# Designing a minibinder for a DUF305 protein

The target is a DUF305 domain-containing protein from Corynebacterium hindlerae.

Target sequence: MKPSSATPRPGAVDEVPRETDFNTVDVMYLAESVVRSRRIVSTSEILLAADNISPEAKDIATRVSQKHSARLATQEQLLTTWGITTSPEVLFPPAPIGIPTQADVDQLHSMHGKDLENRYLNLLQGNIAGAVTSAQQHLGKGFNPELQAAAQLVVDEAEKEQAPIMEALKG

Starting binder sequence: MSKEERIRRQLAEIYRMYEEDPEAAGEYLEENYSPEEISDFYSEARSLPEYENEPFYDFLRDAIGEALIR

This is the structural model for those sequences.
Amino acid sequence: MKPSSATPRPGAVDEVPRETDFNTVDVMYLAESVVRSRRIVSTSEILLAADNISPEAKDIATRVSQKHSARLATQEQLLTTWGITTSPEVLFPPAPIGIPTQADVDQLHSMHGKDLENRYLNLLQGNIAGAVTSAQQHLGKGFNPELQAAAQLVVDEAEKEQAPIMEALKG
Amino acid sequence: MSKEERIRRQLAEIYRMYEEDPEAAGEYLEENYSPEEISDFYSEARSLPEYENEPFYDFLRDAIGEALIR
Repeated sequence: MKPSSATPRPGAVDEVPRETDFNTVDVMYLAESVVRSRRIVSTSEILLAADNISPEAKDIATRVSQKHSARLATQEQLLTTWGITTSPEVLFPPAPIGIPTQADVDQLHSMHGKDLENRYLNLLQGNIAGAVTSAQQHLGKGFNPELQAAAQLVVDEAEKEQAPIMEALKG
Repeated sequence: MSKEERIRRQLAEIYRMYEEDPEAAGEYLEENYSPEEISDFYSEARSLPEYENEPFYDFLRDAIGEALIR
């Protein structure tokens, strides 16, 4: 696969862009999305391993962990297909908007029960809100059809994903 | 020299190059720095008010992306 904007071939055969073409905007969105999904999975695993967590929070964590694990598999395959070997984690020392920092993750490890549950749900709510903002920005700029579809899905499913979190935080 | 001092010195040089000729500055970044190093420049630039410049931020993000797909 050949990037549409990054490696021109002077004097070579002129190749028309394909569905698998991508630009630097797509690369950065994919990298951010990988980091975001990794943190959703890892924080959800912390919650699911804890005692005294409500059924509502367990259901939320189970569902988002399964969803984002599947998304990660697709995203990581796409990184490989695009020849990207640098770990996305090294590209975002301050985490992108809404993604929990390592300090946030460390705090979750030291918390318990309802306090842990509330903190997790607040972090997840922020992460999903950041995902929507990032996806909206990507839809205005990105080129790759697979990432355009993924970003559109994030936007389209936002209310459905956010509603149970907001309801659980009321309890 | 600390890593932070080195990054700040290099960022200042890159910003001067960008102001003079963004295309040449981009080629310089791509040829001389890894994606991780360019990301450090981006993070540093966003932390300092003297580099508050959306086109420069976009330039650095593009350079990271270019370095990733080389």

All structures and binding effects described here are computed predictions, not experimental measurements.

## The contacts around target V27 and V90

What does E36L/L68M do to the starting binder, our first parent? On binder helix 3, E36 rests against target T86 and V90; on helix 4, L68 meets target V27, T86 and L91.

Prediction: The variant underperforms in silico. L36 keeps only V90, and M68 trades L91 for I84. The binder shifts, and its S39 and S43 leave target L91 and P94, so the added hydrophobicity may come at the expense of fit.

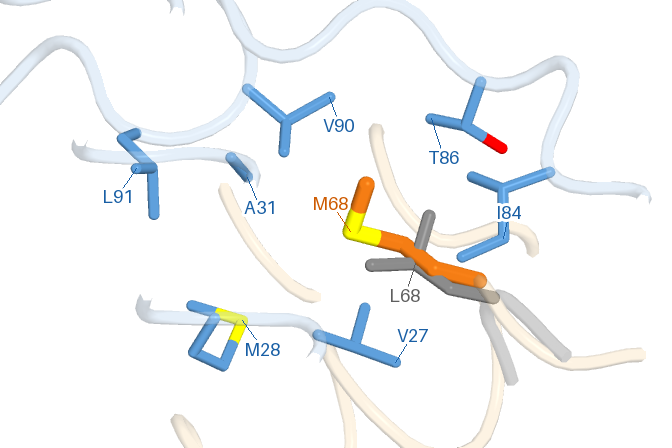
Binder change L68M near target V27, I84, T86 and L91, with the old side chain gray, the new one orange and target residues blue. In every panel, a dashed line is a polar contact in that particular model; the text counts only contacts that most of the models share.

How does I64L/L68F fare? Both positions lie on binder helix 4, where I64 contacts target M28 and L91, and L68 shares L91.

Prediction: The modelled interaction gets weaker, and no reliable pose emerges. Both replacements are hydrophobic, which suggests that shape matters on this patch too.

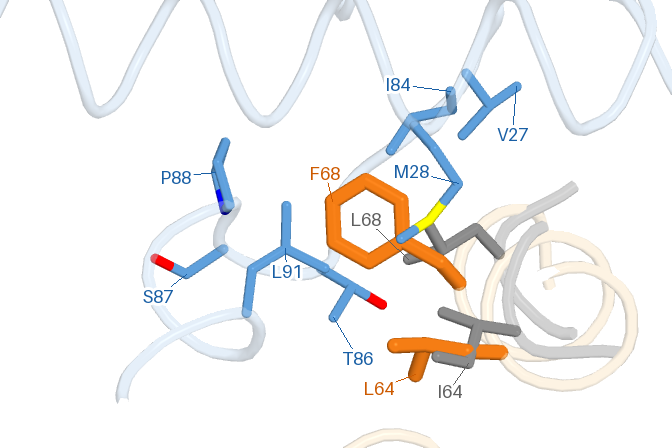
Binder changes I64L/L68F near target V27, M28, T86 and L91.

What happens with E36Q/E66N? These binder glutamates lie against target T86 and V90 (E36) and T24 (E66, on helix 4).

Prediction: This is expected to be a weaker binder, with an uncertain placement. Each change removes a negative charge, but the parent's contacts don't explain the result.

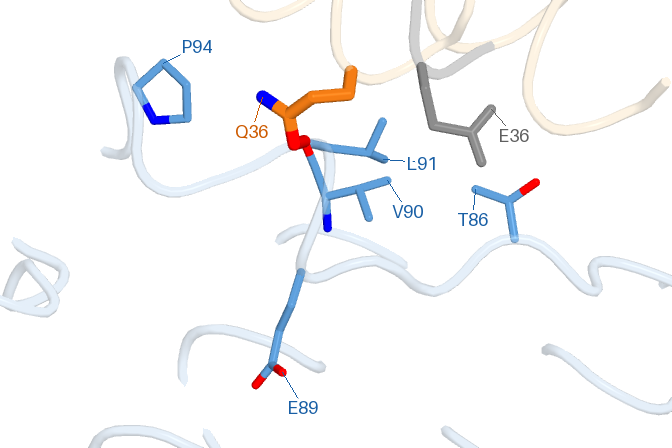
Binder change E36Q near target T86, V90 and L91.

What about P35Q/R61W/I69W? Binder P35, on helix 3, grazes target T86 and L91. On helix 4, R61 leans on target M28, and I69 sits among target F22, V27 and I84.

Prediction: The variant underperforms by a wide margin in silico and has no dependable pose. Tryptophan may be too bulky for the site at 69, though the other changes could contribute.

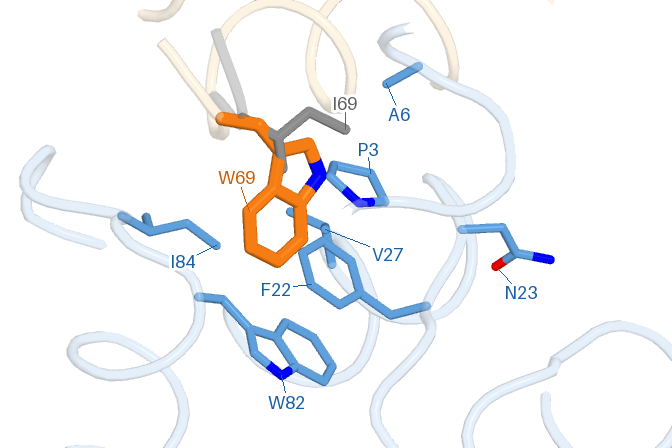
Binder change I69W, laid onto the parent's pose, near target F22, V27 and I84.

Where does S43R/I69L lead? Binder S43, on helix 3, touches target P94, while I69 contacts target F22, V27 and I84.

Prediction: A weaker binder is expected. R43 meets P93 instead of P94, and L69 keeps F22 and V27 but loses I84. Leucine's different branching may fill the site less well, and a proline ring offers arginine no charged partner.

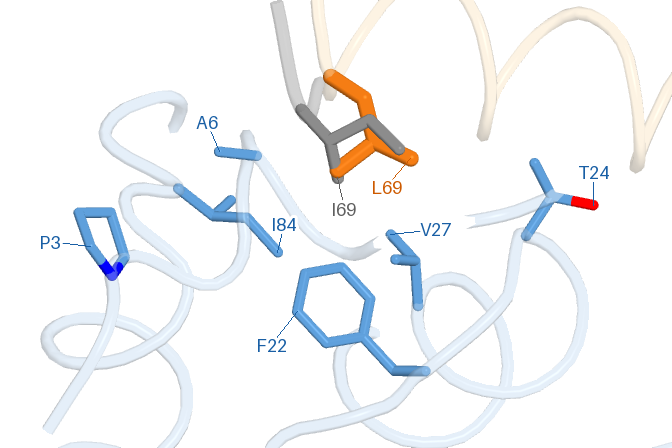
Binder change I69L near target F22, V27 and I84.

## Helix 4 along target T24 and M28

What is the effect of S43A/R61Y? In the parent, S43 lies against target P94 and R61 against target M28.

Prediction: The modelled interaction gets stronger, and this variant becomes the parent. A43 touches both P93 and P94, while Y61 stays on M28. Binder S39 moves its hydrogen bond from the backbone of target L91 to that of V90; binder L68 gains target I84, and D62 loosens on target T24. Alanine plausibly suits the nonpolar prolines, and aromatic rings pair well with methionine, but neither change is tested alone.

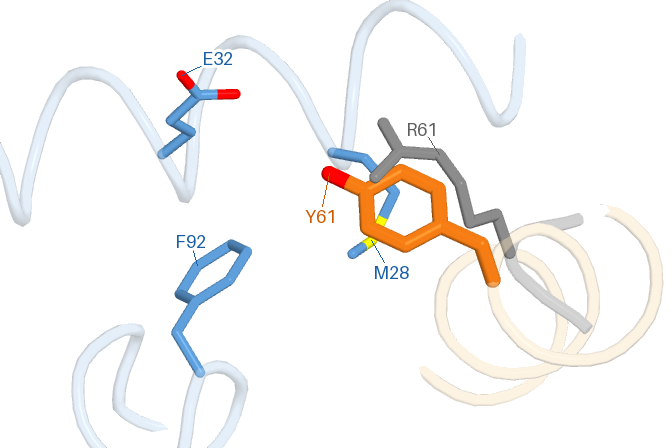
Binder change R61Y near target M28, E32 and F92.

How does the binder respond to Y61S/D62V? Its Y61 covers target M28, and neighboring D62 only brushes target T24.

Prediction: Binding is expected to be much weaker, and the pose becomes uncertain. Serine is probably too short to cover M28, while valine is a poor helix former and lacks aspartate's hydrogen-bonding side chain.

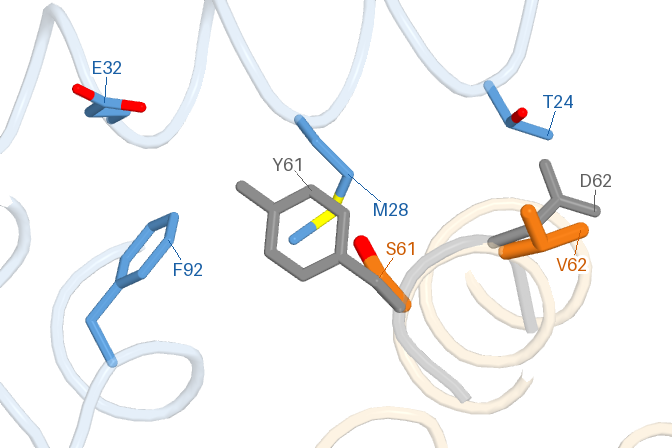
Binder changes Y61S/D62V near target T24 and M28.

What follows from E66D/I69D? Binder E66 rests on target T24, and I69 on target V27.

Prediction: The modelled interaction weakens sharply, with no trustworthy pose. Aspartate at 69 would press a charge against a hydrophobic surface, a likely cost, and both aspartates may destabilize the helix.

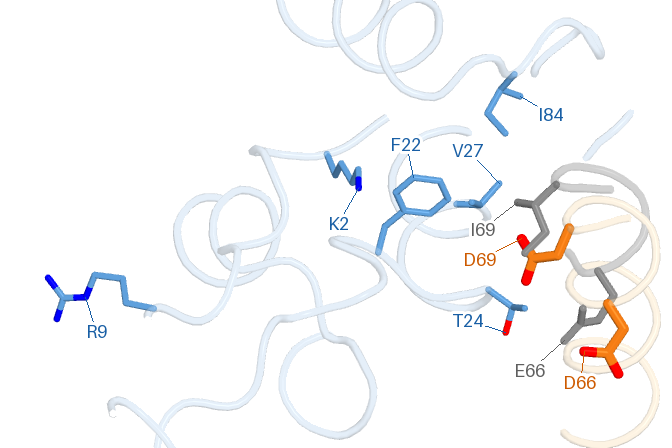
Binder changes E66D/I69D near target F22, T24, V27 and I84.

How does D62W/L68I compare with the parent? Binder D62 skims target T24, whereas L68 contacts target V27, I84, T86 and L91.

Prediction: It underperforms in silico. W62 spreads over target T24, V25 and M28, binder Y42 reaches target P94, and binder E66 hydrogen-bonds to T24, but I68 loses T86. The new contacts may not make up for a poorer fit at 68.

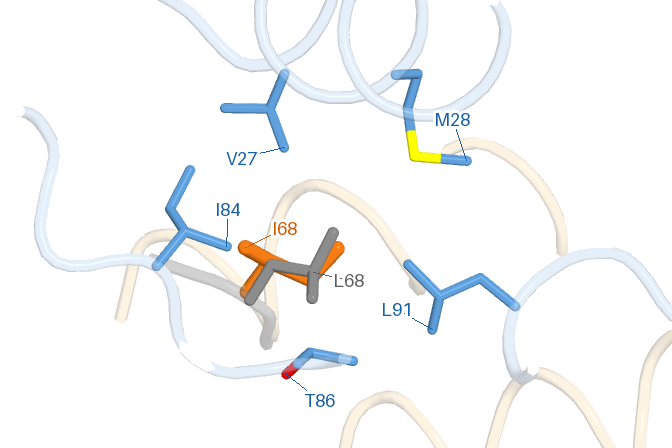
Binder change L68I near target V27, I84, T86 and L91.

## Binder position 36 and the face of helix 4

What does E36V/E66K/L68H bring? Binder E36 touches target V90, E66 touches target T24, and L68 sits between target V27, I84, T86 and L91.

Prediction: A far weaker binder is expected, with no settled pose. Polar histidine seems ill suited to the mostly nonpolar site around 68, although the charge changes at 36 and 66 could also matter.

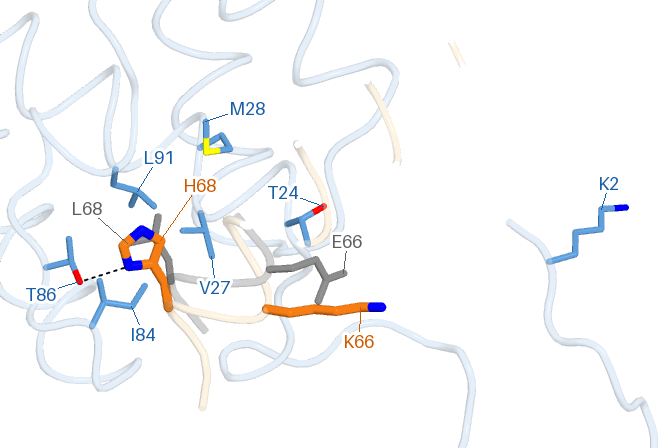
Binder changes E66K/L68H near target T24, V27, I84 and L91.

And E36W/I64V? The parent places E36 on target V90 and I64 on target M28.

Prediction: The variant falls far behind in silico and cannot be placed reliably. Tryptophan may crowd the target loop around V90, or the shorter valine may leave a gap beside M28.

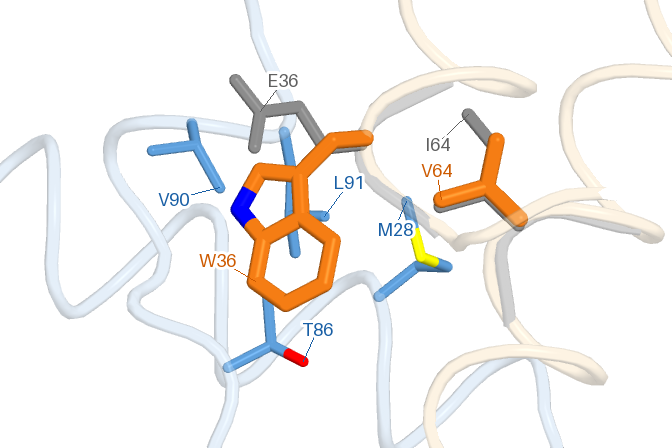
Binder changes E36W/I64V, laid onto the parent's pose, near target M28, T86, V90 and L91.

What comes of P35A/Y61H/E66D? Binder P35 lies at the fringe of target T86 and L91, Y61 meets target M28, and E66 meets target T24.

Prediction: The modelled interaction gets much weaker, leaving the pose in doubt. Histidine's smaller, more polar ring may cover M28 poorly, but E66D is common to this and an earlier large drop, so the cause stays open.

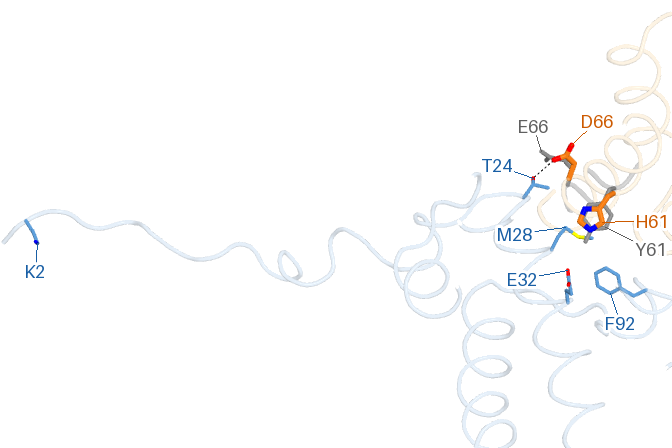
Binder changes Y61H/E66D near target T24 and M28.

How does E36W/I69E turn out? Binder E36 contacts target V90, and I69 contacts target V27.

Prediction: It is expected to bind far more weakly, with no convincing pose. As with aspartate, a charge beside V27 is probably costly, though E36W also appears in another heavily weakened variant.

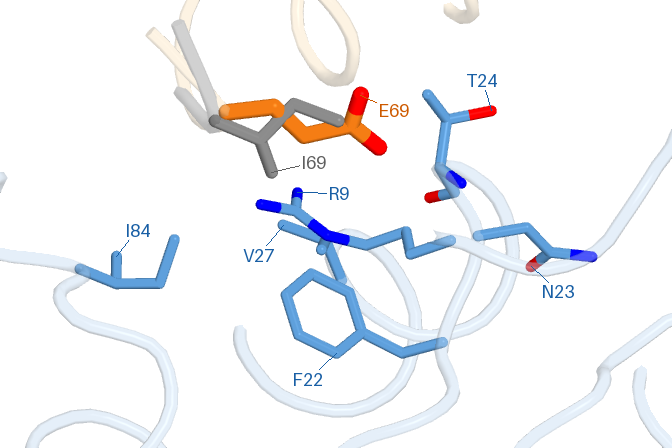
Binder change I69E, laid onto the parent's pose, near target F22, V27 and I84.

What does E36L/E66T/L68M do? In the parent, E36 lies on target V90, E66 on target T24, and L68 on target V27, I84, T86 and L91.

Prediction: The combination underperforms in silico. L36 keeps V90, T66 hardly reaches T24, and M68 loses I84 and L91. Binder P35 and Y42 gain target T86 and P94, while S39 and A43 lose L91 and P94. Both trials containing E36L/L68M loosen contact with L91, a possible shared cause.

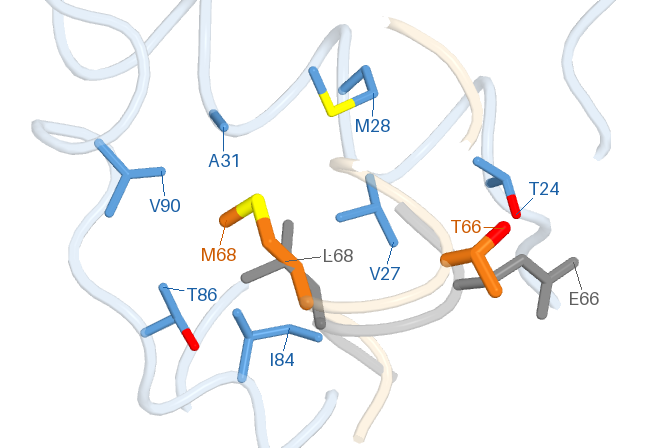
Binder changes E66T/L68M near target T24, V27, I84 and T86.

## The rim and beyond

What happens with D40L/A63K/E66A? Binder D40, on helix 3, grazes target P93. On helix 4, A63 has no lasting target contact and E66 touches target T24.

Prediction: The variant outperforms in silico and becomes the parent. L40 and A66 only brush P93 and T24, K63 makes no steady contact, and binder L68 loses target I84, so contacts don't explain the gain. Less negative charge facing an acidic target, or more stable helices, might be responsible.

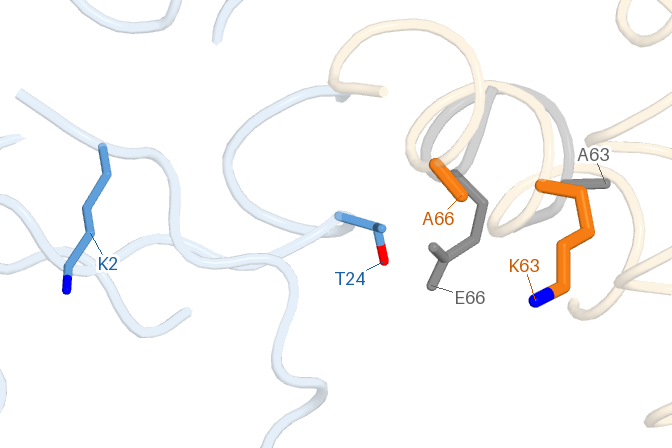
Binder changes A63K/E66A near target K2 and T24.

What about E30L/P55E? Neither binder E30, on helix 2, nor P55, on helix 4, touches the target consistently.

Prediction: A stronger binder is expected, and both changes carry forward into the parent. The new residues also make no steady target contact, though binder P35 now rests on target T86. Any benefit is probably indirect, perhaps through the binder's own fold.

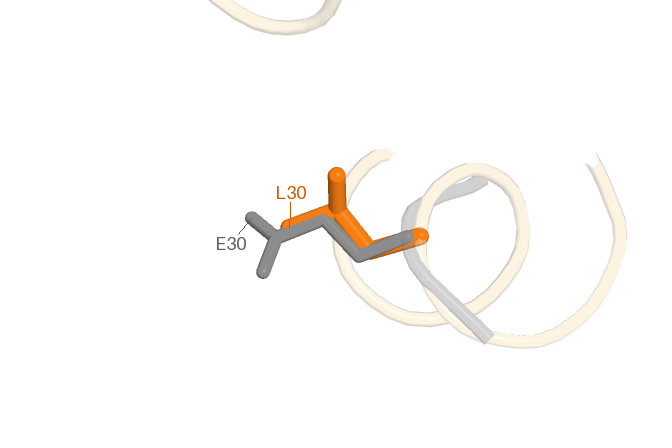
Binder change E30L, with no target residue close enough to be drawn.

## Around target M28 and L91

How does E36M/I64Y/L68Q fare? Binder E36 contacts target V90, I64 contacts target M28, and L68 contacts target V27, T86 and L91.

Prediction: The modelled interaction gets far weaker, and no reliable pose is found. A bulky tyrosine and a polar glutamine together probably disrupt the hydrophobic center of the interface.

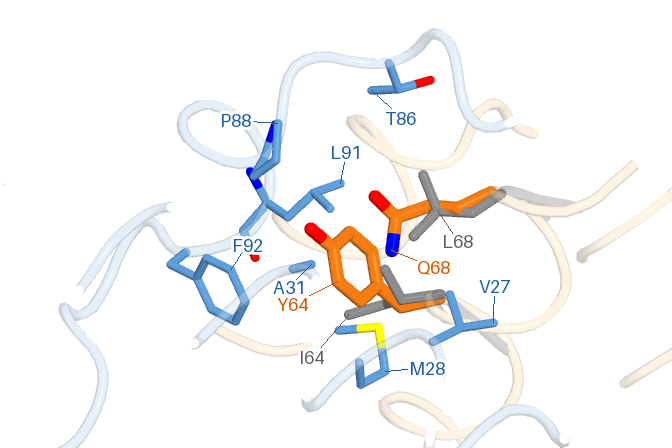
Binder changes I64Y/L68Q, laid onto the parent's pose, near target V27, M28, T86 and L91.

What is the effect of S39A/K63A/G65A? Binder S39 hydrogen-bonds to the backbone of target V90 and touches L91. K63 has no steady contact, and G65, on helix 4, skims target T24, V27 and M28.

Prediction: This variant underperforms in silico. A65 now presses against those target residues and binder L40 meets target P93, but P35 leaves target T86. A39 keeps L91 yet has no hydroxyl for the hydrogen bond. That loss is a plausible cause, as are crowding at 65 and removal of the lysine.

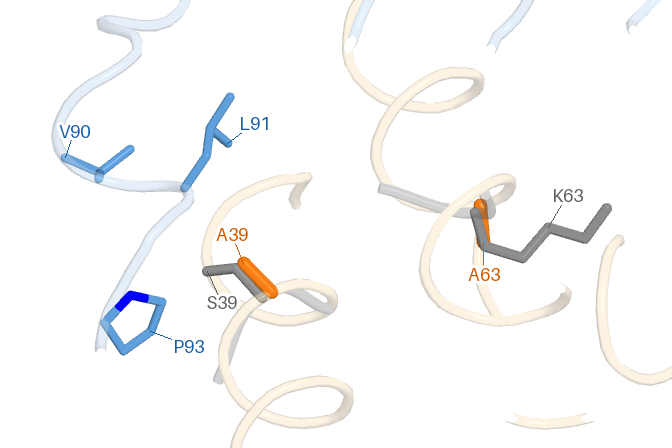
Binder changes S39A/K63A with target V90, L91 and P93.

## What this target wants

The best design overall carries E30L/D40L/S43A/P55E/R61Y/A63K/E66A. It far outperforms the starting binder in silico, and its interface is predicted with confidence.

Final binder sequence: MSKEERIRRQLAEIYRMYEEDPEAAGEYLLENYSPEEISLFYAEARSLPEYENEEFYDFLYDKIGAALIR

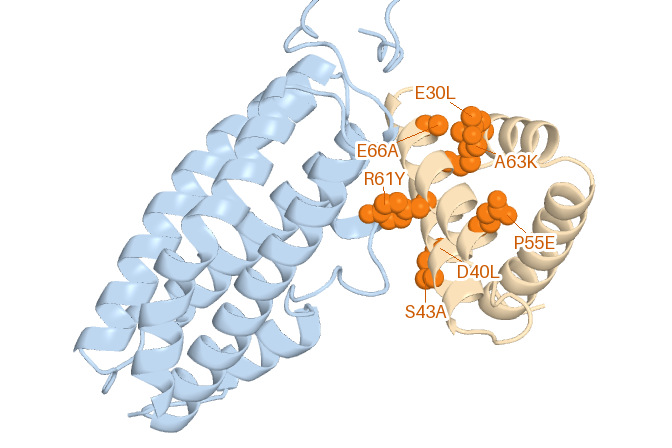
The final complex, with the target pale blue, the binder pale orange and side chains that differ from the start as orange spheres.

The predictions favor closely fitting hydrophobic side chains on binder helix 4: I64 on target M28, L68 on target V27, T86 and L91, and I69 on target P3, F22, V27 and I84. Binder Y61 adds an aromatic ring against M28, and D62 hydrogen-bonds to target T24.

On helix 3, they favor S39 with its hydrogen bond to the target V90 backbone, a small A43 against target P93, and keeping P35 and E36 against target T86 and V90. At the rim and beyond, they favor L40, K63 and A66 as one group, and L30 with E55 as another.

The predictions argue against polar, charged or bulky residues at binder positions 64, 68 and 69, and even variants with conservative swaps there fall behind. So does every variant that replaces E36 or Y61. Because all changes are made in combination, these preferences are inferences from groups of changes, and none is established for a single residue.